The starting design is a helical minibinder of 93 residues that rests its third and fourth helices against the strands of its target, a cupin type-2 domain-containing protein from an unclassified Bosea.

Target sequence: MTGGDGIAETTSSARVTGRVDVTATPESENSGLAARMTFHPGARTDWHTYPAGQTLLVIEGLGRAQRGDGAIEPMQPGDAIWFEPGERRWFGASPEHSIALLVLAESGSDDDVVWLESVDDADYHAN

Starting binder sequence: MSKKIKELKKIMKEAEKELKKVAKKYKKYVEKLKEFEKIKEKFEKVKNEKELELVIYQLPVIVQAVIRQSKELSEEEVNKFREILKELLELLR

Structure prediction before any mutation:
């Protein structure tokens, strides 16, 4: 018998631009939901919020993120990025490099992400 | 695979050691230690790379949770978990 953990397929669902590969881990009793996400170059999420807050851990690659009205923040291996409950954010790969992230949500949170507008190329490349 | 597993075992021993220390001080870390021990049991049963991937990503979750919820821990204690997290992320590359 295998370990019993689910493996998510490559997603091309609404709420991302570009290609994202996702592997979900099972929710633990007290740790919340985790997913490993690999964004291909130029790929990114739409703007969204999460009610319990969210942490990104950068495993490998180069990426970019943005919160609220702030500037785009670069992401590199070893970075830990925390988004407050309800804070608008998007994240993804850099234009030329993939990024692998571990995306963590706090336990006891609403299962639903609140999805907002897409991030078009002009906004994605903004400085 | 055997070098990665060896290094992972070393990191897990250090994480368990540090979790046990903080669990002696505060009840909330006892639950994190229990979660860690369940992951350790799953790891011991891993037979292939796919099963390893499913288990290995759960380790940073526990360590990051300790770091994030660490208001009662000293900066020195928190830094030990930060170093463990860095090692885990390096290994996951």
């Amino acid at each position: 018998m295998t370990g019993g953990d689910g493996i998510a397929e490559t997603t091309s669902s609404a709420r991302v631009t570009g290609r994202v590969d996702v592997t979900a881990t099972p929710e633990s009793e007290n740790s919340g939901l985790a997913a490993r996400m690999t964004f291909h170059p130029g790929a990114r999420t739409d703007w969204h919020t999460y009610p319990a807050g969210q942490t990104l851990l950068v495993i490998e690659g180069l990426g970019r993120a943005q919160r609220g009205d702030g500037a785009i923040e670069p992401m590199q291996p070893g970075d830990a990025i925390w988004f407050e409950p309800g804070e608008r954010r998007w994240f993804g790969a850099s234009p030329e490099h993939s990024i692998a992230l571990l995306v963590l949500a706090e336990s006891g949170s609403d299962d639903d992400v609140v999805w907002l507008e897409s991030v078009d190329d002009a906004d994605y490349h903004a400085n | 695979m055997s070098k990665k597993i060896k290094e992972l075992k070393k990191i897990m021993k250090e994480a368990e050691k540090e979790l046990k220390k903080v669990a002696k001080k505060y009840k909330k870390y006892v639950e994190k230690l229990k979660e860690f021990e369940k992951i350790k049991e799953k790891f011991e049963k891993v037979k292939n790379e796919k099963e390893l991937e499913l288990v290995i990503y759960q380790l940073p979750v526990i360590v990051q949770a300790v770091i994030r919820q660490s208001k009662e821990l000293s900066e020195e204690e928190v830094n030990k978990f930060r170093e463990i997290l860095k090692e885990l992320l390096e290994l996951l590359r």

On binder helix 3, Tyr57 hydrogen-bonds to target Arg36 and joins Pro60 against target Leu102. Binder Val61 and Gln64 meet target Leu104, while Arg68 lies against target Trp82 and forms a salt bridge with Glu106. Helix 4 lays Leu85, Leu89 and Leu92 across target Leu57 and Ile59, and the terminal Arg93 hydrogen-bonds to the backbone of that isoleucine. All structures and binding changes here come from a computer model's assessment of each variant's interface, not from measurement.

The first design makes the substitution Glu35→Gly in helix 2, where the glutamate has no lasting contact with the target. The modelled interaction is essentially unchanged. Glycine makes no contact either, and the starting design remains the incumbent, the best so far and the base for each new design.

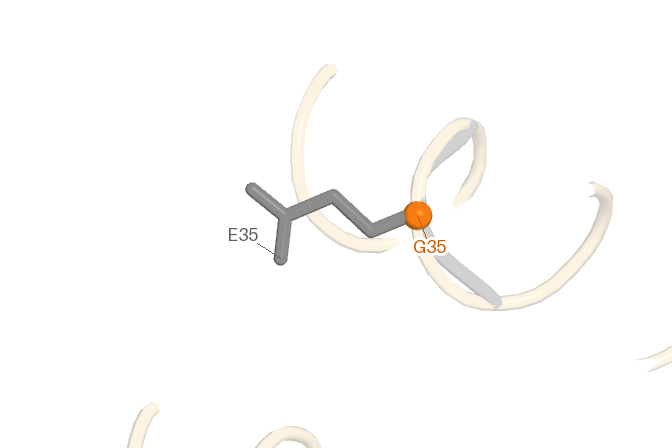
Glu35→Gly, with the old side chain gray and the new residue orange; target residues, otherwise blue, are too distant to appear. The close-ups each come from a single predicted structure, whose polar contacts are dashed; the discussion ignores those that don't recur across predictions.

The next design pairs Lys32→Arg, at a helix 2 site clear of the target, with Arg68→Lys, at the contact with target Trp82 and Glu106. Predicted binding holds level, and neither is kept. Arg32 grazes target Ser31, while Lys68 retains both neighbours without the salt bridge, suggesting that another long, positive side chain can serve here.

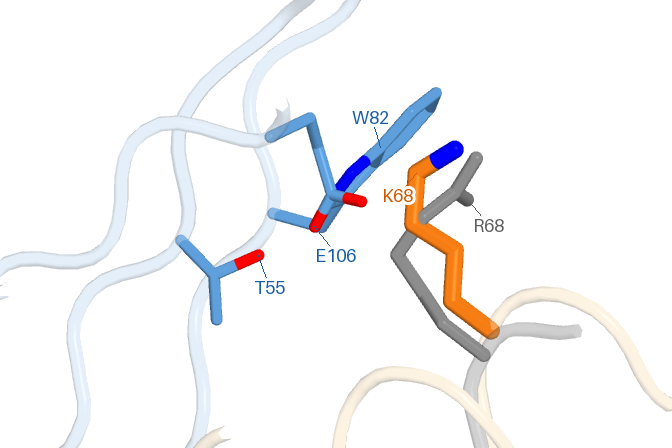
Arg68→Lys beside target Thr55, Trp82 and Glu106.

Leu85→Phe enlarges a helix 4 residue that rests on target Leu57. The modelled interaction gets weaker, so leucine stays. The binder cannot be placed reliably, leaving the new contacts unknown, though the ring may be too bulky for this site.

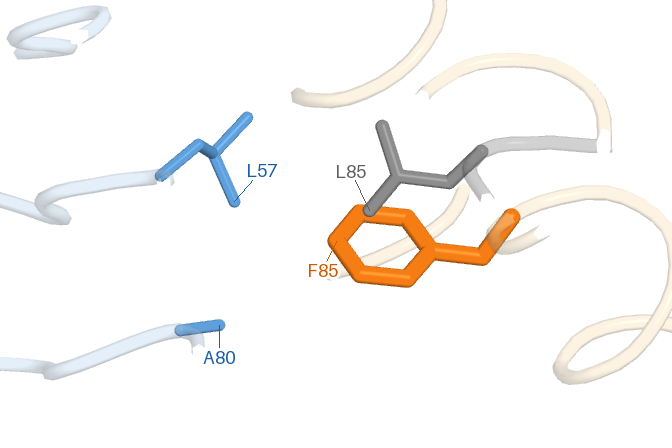
Leu85→Phe with target Leu57 and Ala80.

Pro60→Tyr and Arg68→His together alter the helix 3 contacts with target Leu102 and with Trp82 and Glu106, respectively. The modelled interaction becomes far weaker, and the pair is dropped. With two changes and an uncertain placement, the loss cannot be assigned to either.

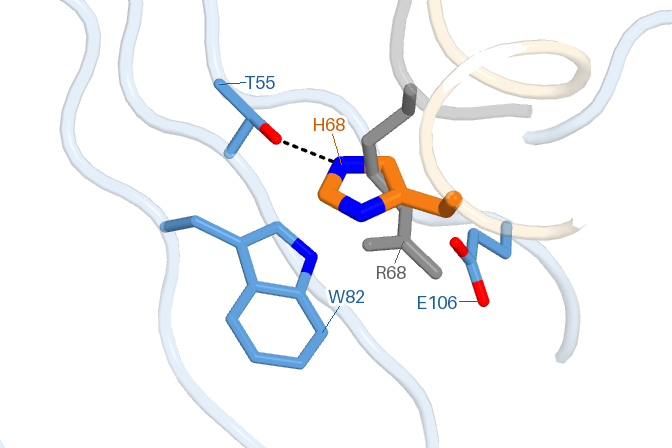
Arg68→His near target Thr55, Trp82 and Glu106.

Val55→Asn puts an amide at a helix 3 position that has no regular target partner. Predicted strength is much the same, and the incumbent stands. The binder shifts, but asparagine finds no partner either.

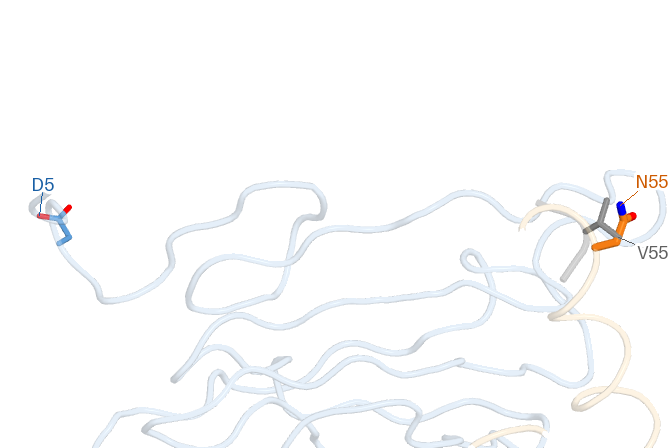
Val55→Asn with target Asp5.

Val61→Phe replaces a small helix 3 side chain that touches target Leu104. The modelled interaction gets stronger, and this design becomes the incumbent. The binder settles differently, with the ring reaching target Ala34, Thr55, Leu57, Leu102 and Val103 as well as Leu104. Phenylalanine probably covers a largely nonpolar patch that valine is too short to fill.

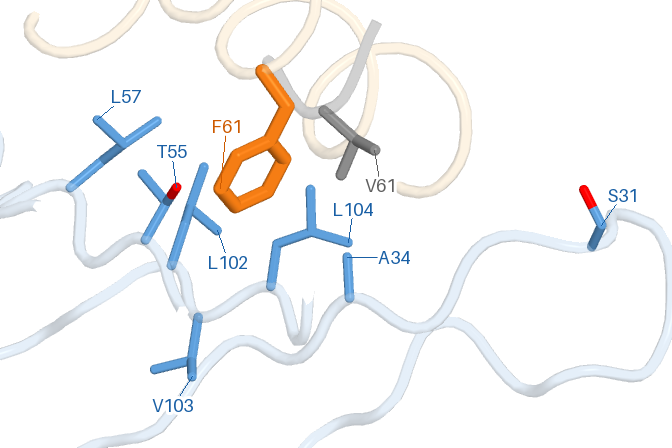
Val61→Phe among target Ala34, Thr55, Leu57, Leu102, Val103 and Leu104.

Phe61→Tyr adds a hydroxyl to that ring, while Arg93→Ala trims the residue that holds the backbone of target Ile59 and now also meets Glu60. A far weaker modelled interaction results, and neither is retained. The binder moves, Tyr61 touches only target Ser31 and Leu104, and Ala93 loses the hydrogen bond. Both losses may contribute.

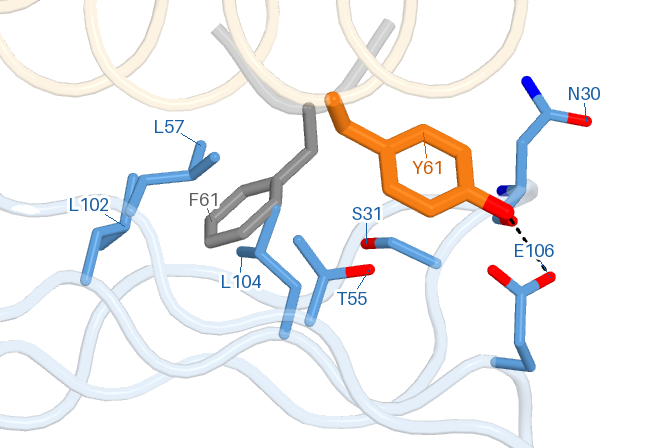
Phe61→Tyr near target Ser31, Leu57, Leu102 and Leu104.

Gln58→Asn shortens a helix 3 side chain that has no persistent hold on the target. The prediction scarcely moves, so glutamine remains. Asn58 brushes target Ser31, apparently too lightly to matter.

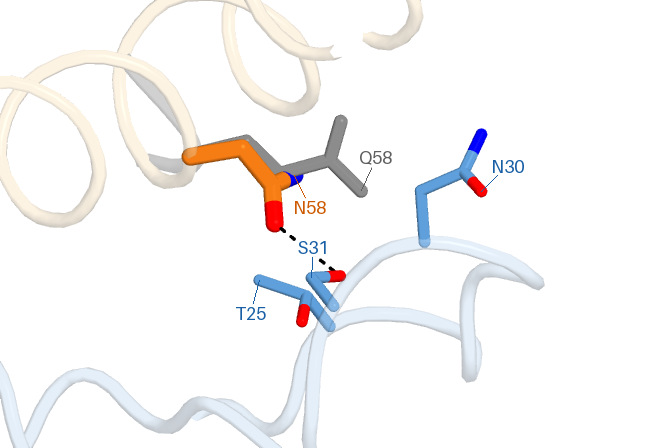
Gln58→Asn with target Thr25, Asn30 and Ser31.

Another design combines Lys42→Arg, off the interface in helix 2, with Phe61→Glu on the nonpolar patch. The modelled interaction weakens, and both are discarded. Arg42 stays clear of the target, and Glu61 keeps only target Leu104. A carboxylate is costly to remove from water and is probably a poor replacement for the ring.

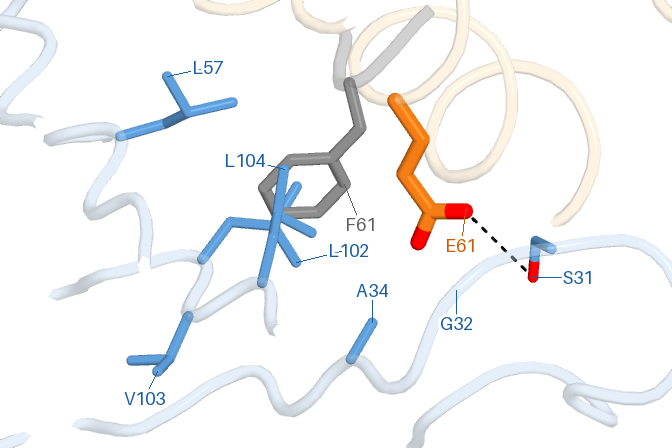
Phe61→Glu facing target Ala34, Leu57, Leu102 and Leu104.

Phe61→Asp, on the same patch, comes with Gln64→Met, where the glutamine touches target Leu57 and Ala80. Here the modelled interaction is much weaker than the incumbent's. Met64 keeps those partners and adds target Thr55, but Asp61 only skims target Asn30 and Leu104. Lost ring packing is a plausible cause, although methionine's effect cannot be separated.

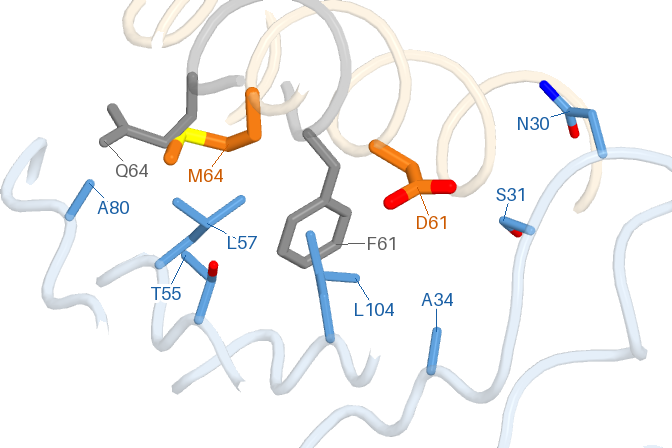
Phe61→Asp and Gln64→Met with target Asn30, Thr55, Leu57, Ala80 and Leu104.

Phe61→Tyr is then made alone, again replacing the ring that spans target Leu57, Leu102 and Leu104. This weakens the modelled interaction, and phenylalanine stays. Tyrosine touches target Ser31, Leu104 and Glu106, which suggests that its hydroxyl favors polar company and draws the ring off the patch.

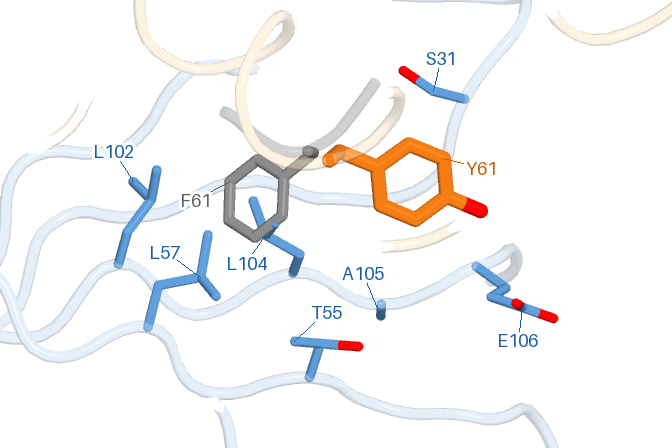
Phe61→Tyr beside target Ser31, Leu102, Leu104 and Glu106.

Phe61→Tyr returns with Leu89→Ile, which reshapes a helix 4 contact with target Leu57 and Gly78. The modelled interaction comes out weaker, leaving the incumbent in place. Tyr61 meets only target Leu104 and Glu106, while Ile89 loses Leu57 and just reaches Val58, Ile59 and Gly78. Isoleucine evidently does not make up for the tyrosine.

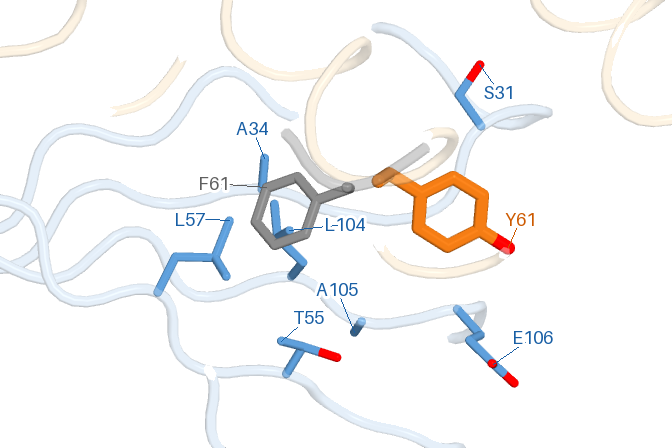
Phe61→Tyr with target Ala34, Leu57, Leu104 and Glu106.

Pro60→Phe and Phe61→Lys change adjacent residues that cover target Leu102 and the surrounding patch. The modelled interaction weakens sharply, and neither is carried forward. No dependable arrangement emerges, so crowding at position 60 and a buried charge at 61 are only possibilities.

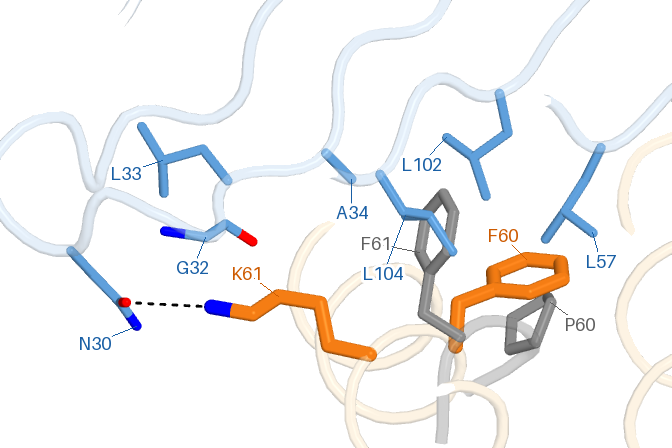
Pro60→Phe and Phe61→Lys near target Ala34, Leu57, Leu102 and Leu104.

Leu54→Ile alters a helix 3 residue lying against target Thr25. Predicted binding is about equal, and the incumbent is retained. Isoleucine touches target Pro26 instead, seemingly an even trade.

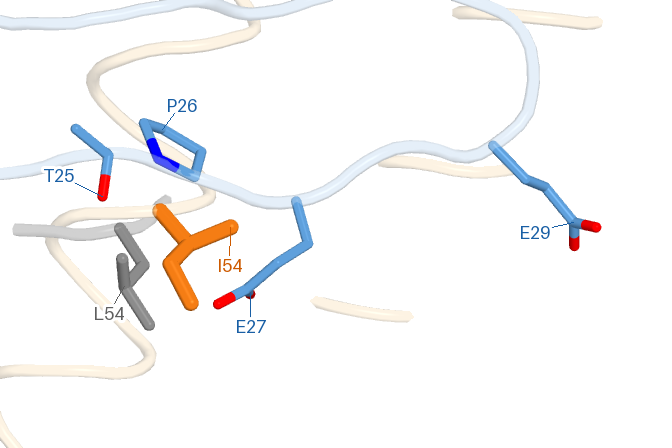
Leu54→Ile alongside target Thr25, Pro26, Glu27 and Glu29.

Pro60→Ile, at the contact with target Leu102, is paired with Glu72→Pro, in a binder loop that does not engage the target. The modelled interaction strengthens, and both join Phe61 in a new incumbent. Ile60 only lightly meets target Leu57 and Leu102, and Pro72 has no partner. Binder Lys86 gains target Gly78, but Tyr57 and Phe61 lose some packing, so the contacts do not explain the gain. Removing proline from a helix or stiffening a loop with one could help, but neither is tested alone.

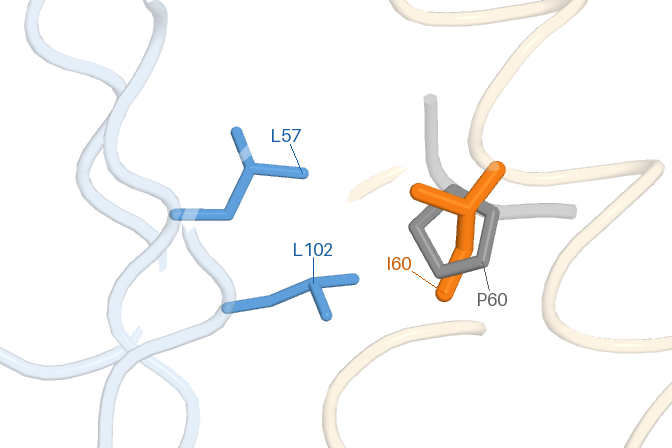
Pro60→Ile with target Leu57 and Leu102.

Arg68→Ile changes the helix 3 residue that leans on target Trp82. The modelled interaction gets far weaker, so arginine is kept. Isoleucine still touches the tryptophan, though binder Lys86 and Arg93 lose target Gly78 and Glu60, respectively. Given the earlier tolerance of lysine, length or positive charge probably matters here.

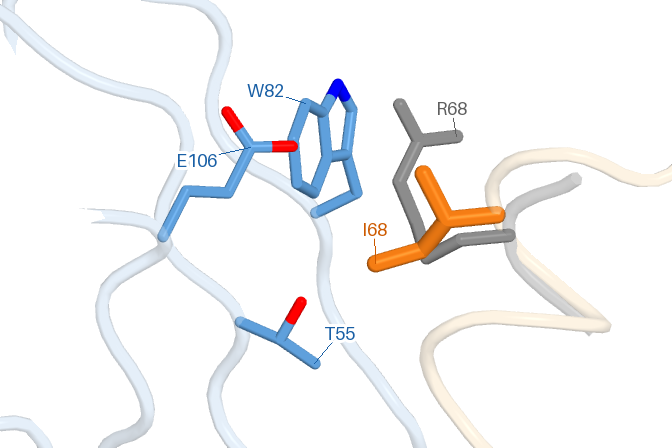
Arg68→Ile beside target Thr55, Trp82 and Glu106.

Leu54→Asn puts a small polar residue where leucine now touches target Pro26. The modelled interaction becomes far stronger, making this the incumbent. Asn54 itself has no stable contact, but binder Gln58 gains a hydrogen bond to the backbone of target Glu27, and Phe61 reaches Pro26, while Tyr57 gives up target Thr25. Shedding nonpolar bulk, which isoleucine preserves, may let this target loop settle against helix 3.

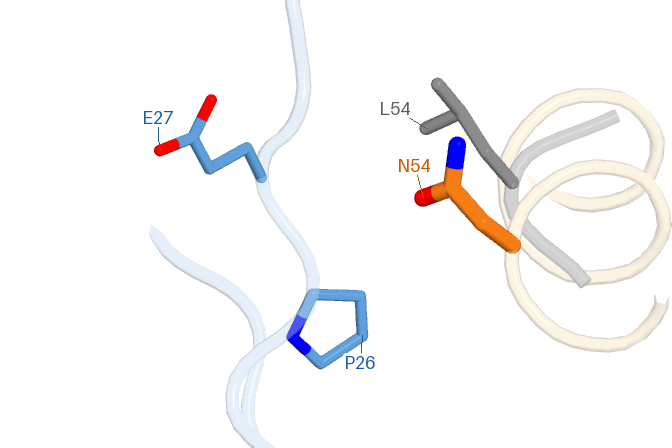
Leu54→Asn near target Pro26 and Glu27.

This design is the best overall. It carries Leu54→Asn, Pro60→Ile, Val61→Phe and Glu72→Pro, and its modelled interaction is far stronger than the starting design's, with a confidently predicted interface.

Final binder sequence: MSKKIKELKKIMKEAEKELKKVAKKYKKYVEKLKEFEKIKEKFEKVKNEKELENVIYQLIFIVQAVIRQSKPLSEEEVNKFREILKELLELLR

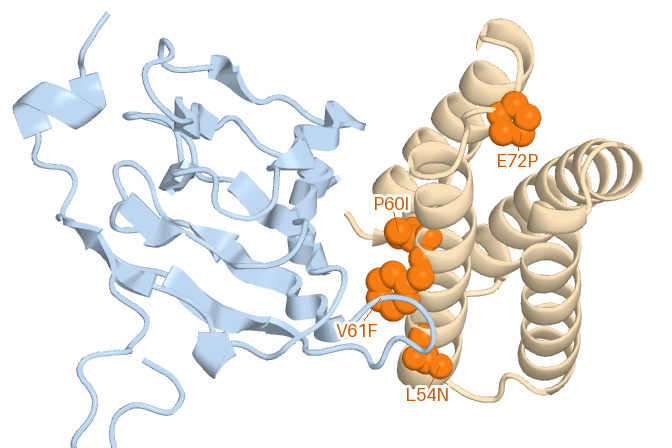
The final complex, with the target pale blue, the binder pale orange and the substituted side chains as orange spheres.

Against this target, the predictions favor nonpolar cover for the leucine-rich strands, bordered by hydrogen bonds. Binder position 61 is best served by phenylalanine, which ends up against target Pro26, Ser28, Ala34 and Leu104. Position 68 suits a long, positive side chain beside target Trp82, and position 54 favors asparagine over leucine or isoleucine. Ile60 and Pro72 are supported only as a pair.

The favored interface also keeps binder Tyr57 on target Ala24, Pro26 and Leu102, Gln64 on target Leu104, and the helix 4 leucines on target Leu57 and Ile59. Hydrogen bonds run from binder Glu35 to target Asn30, from the backbone of binder Leu92 to target Arg36, and from binder Gln58 and Arg93 to the target's backbone. The predictions argue against a hydroxyl or charge at binder position 61, isoleucine at 68 and phenylalanine at 85. They also suggest caution over aromatics at 60, histidine at 68 and alanine at 93, though these are seen only alongside other substitutions.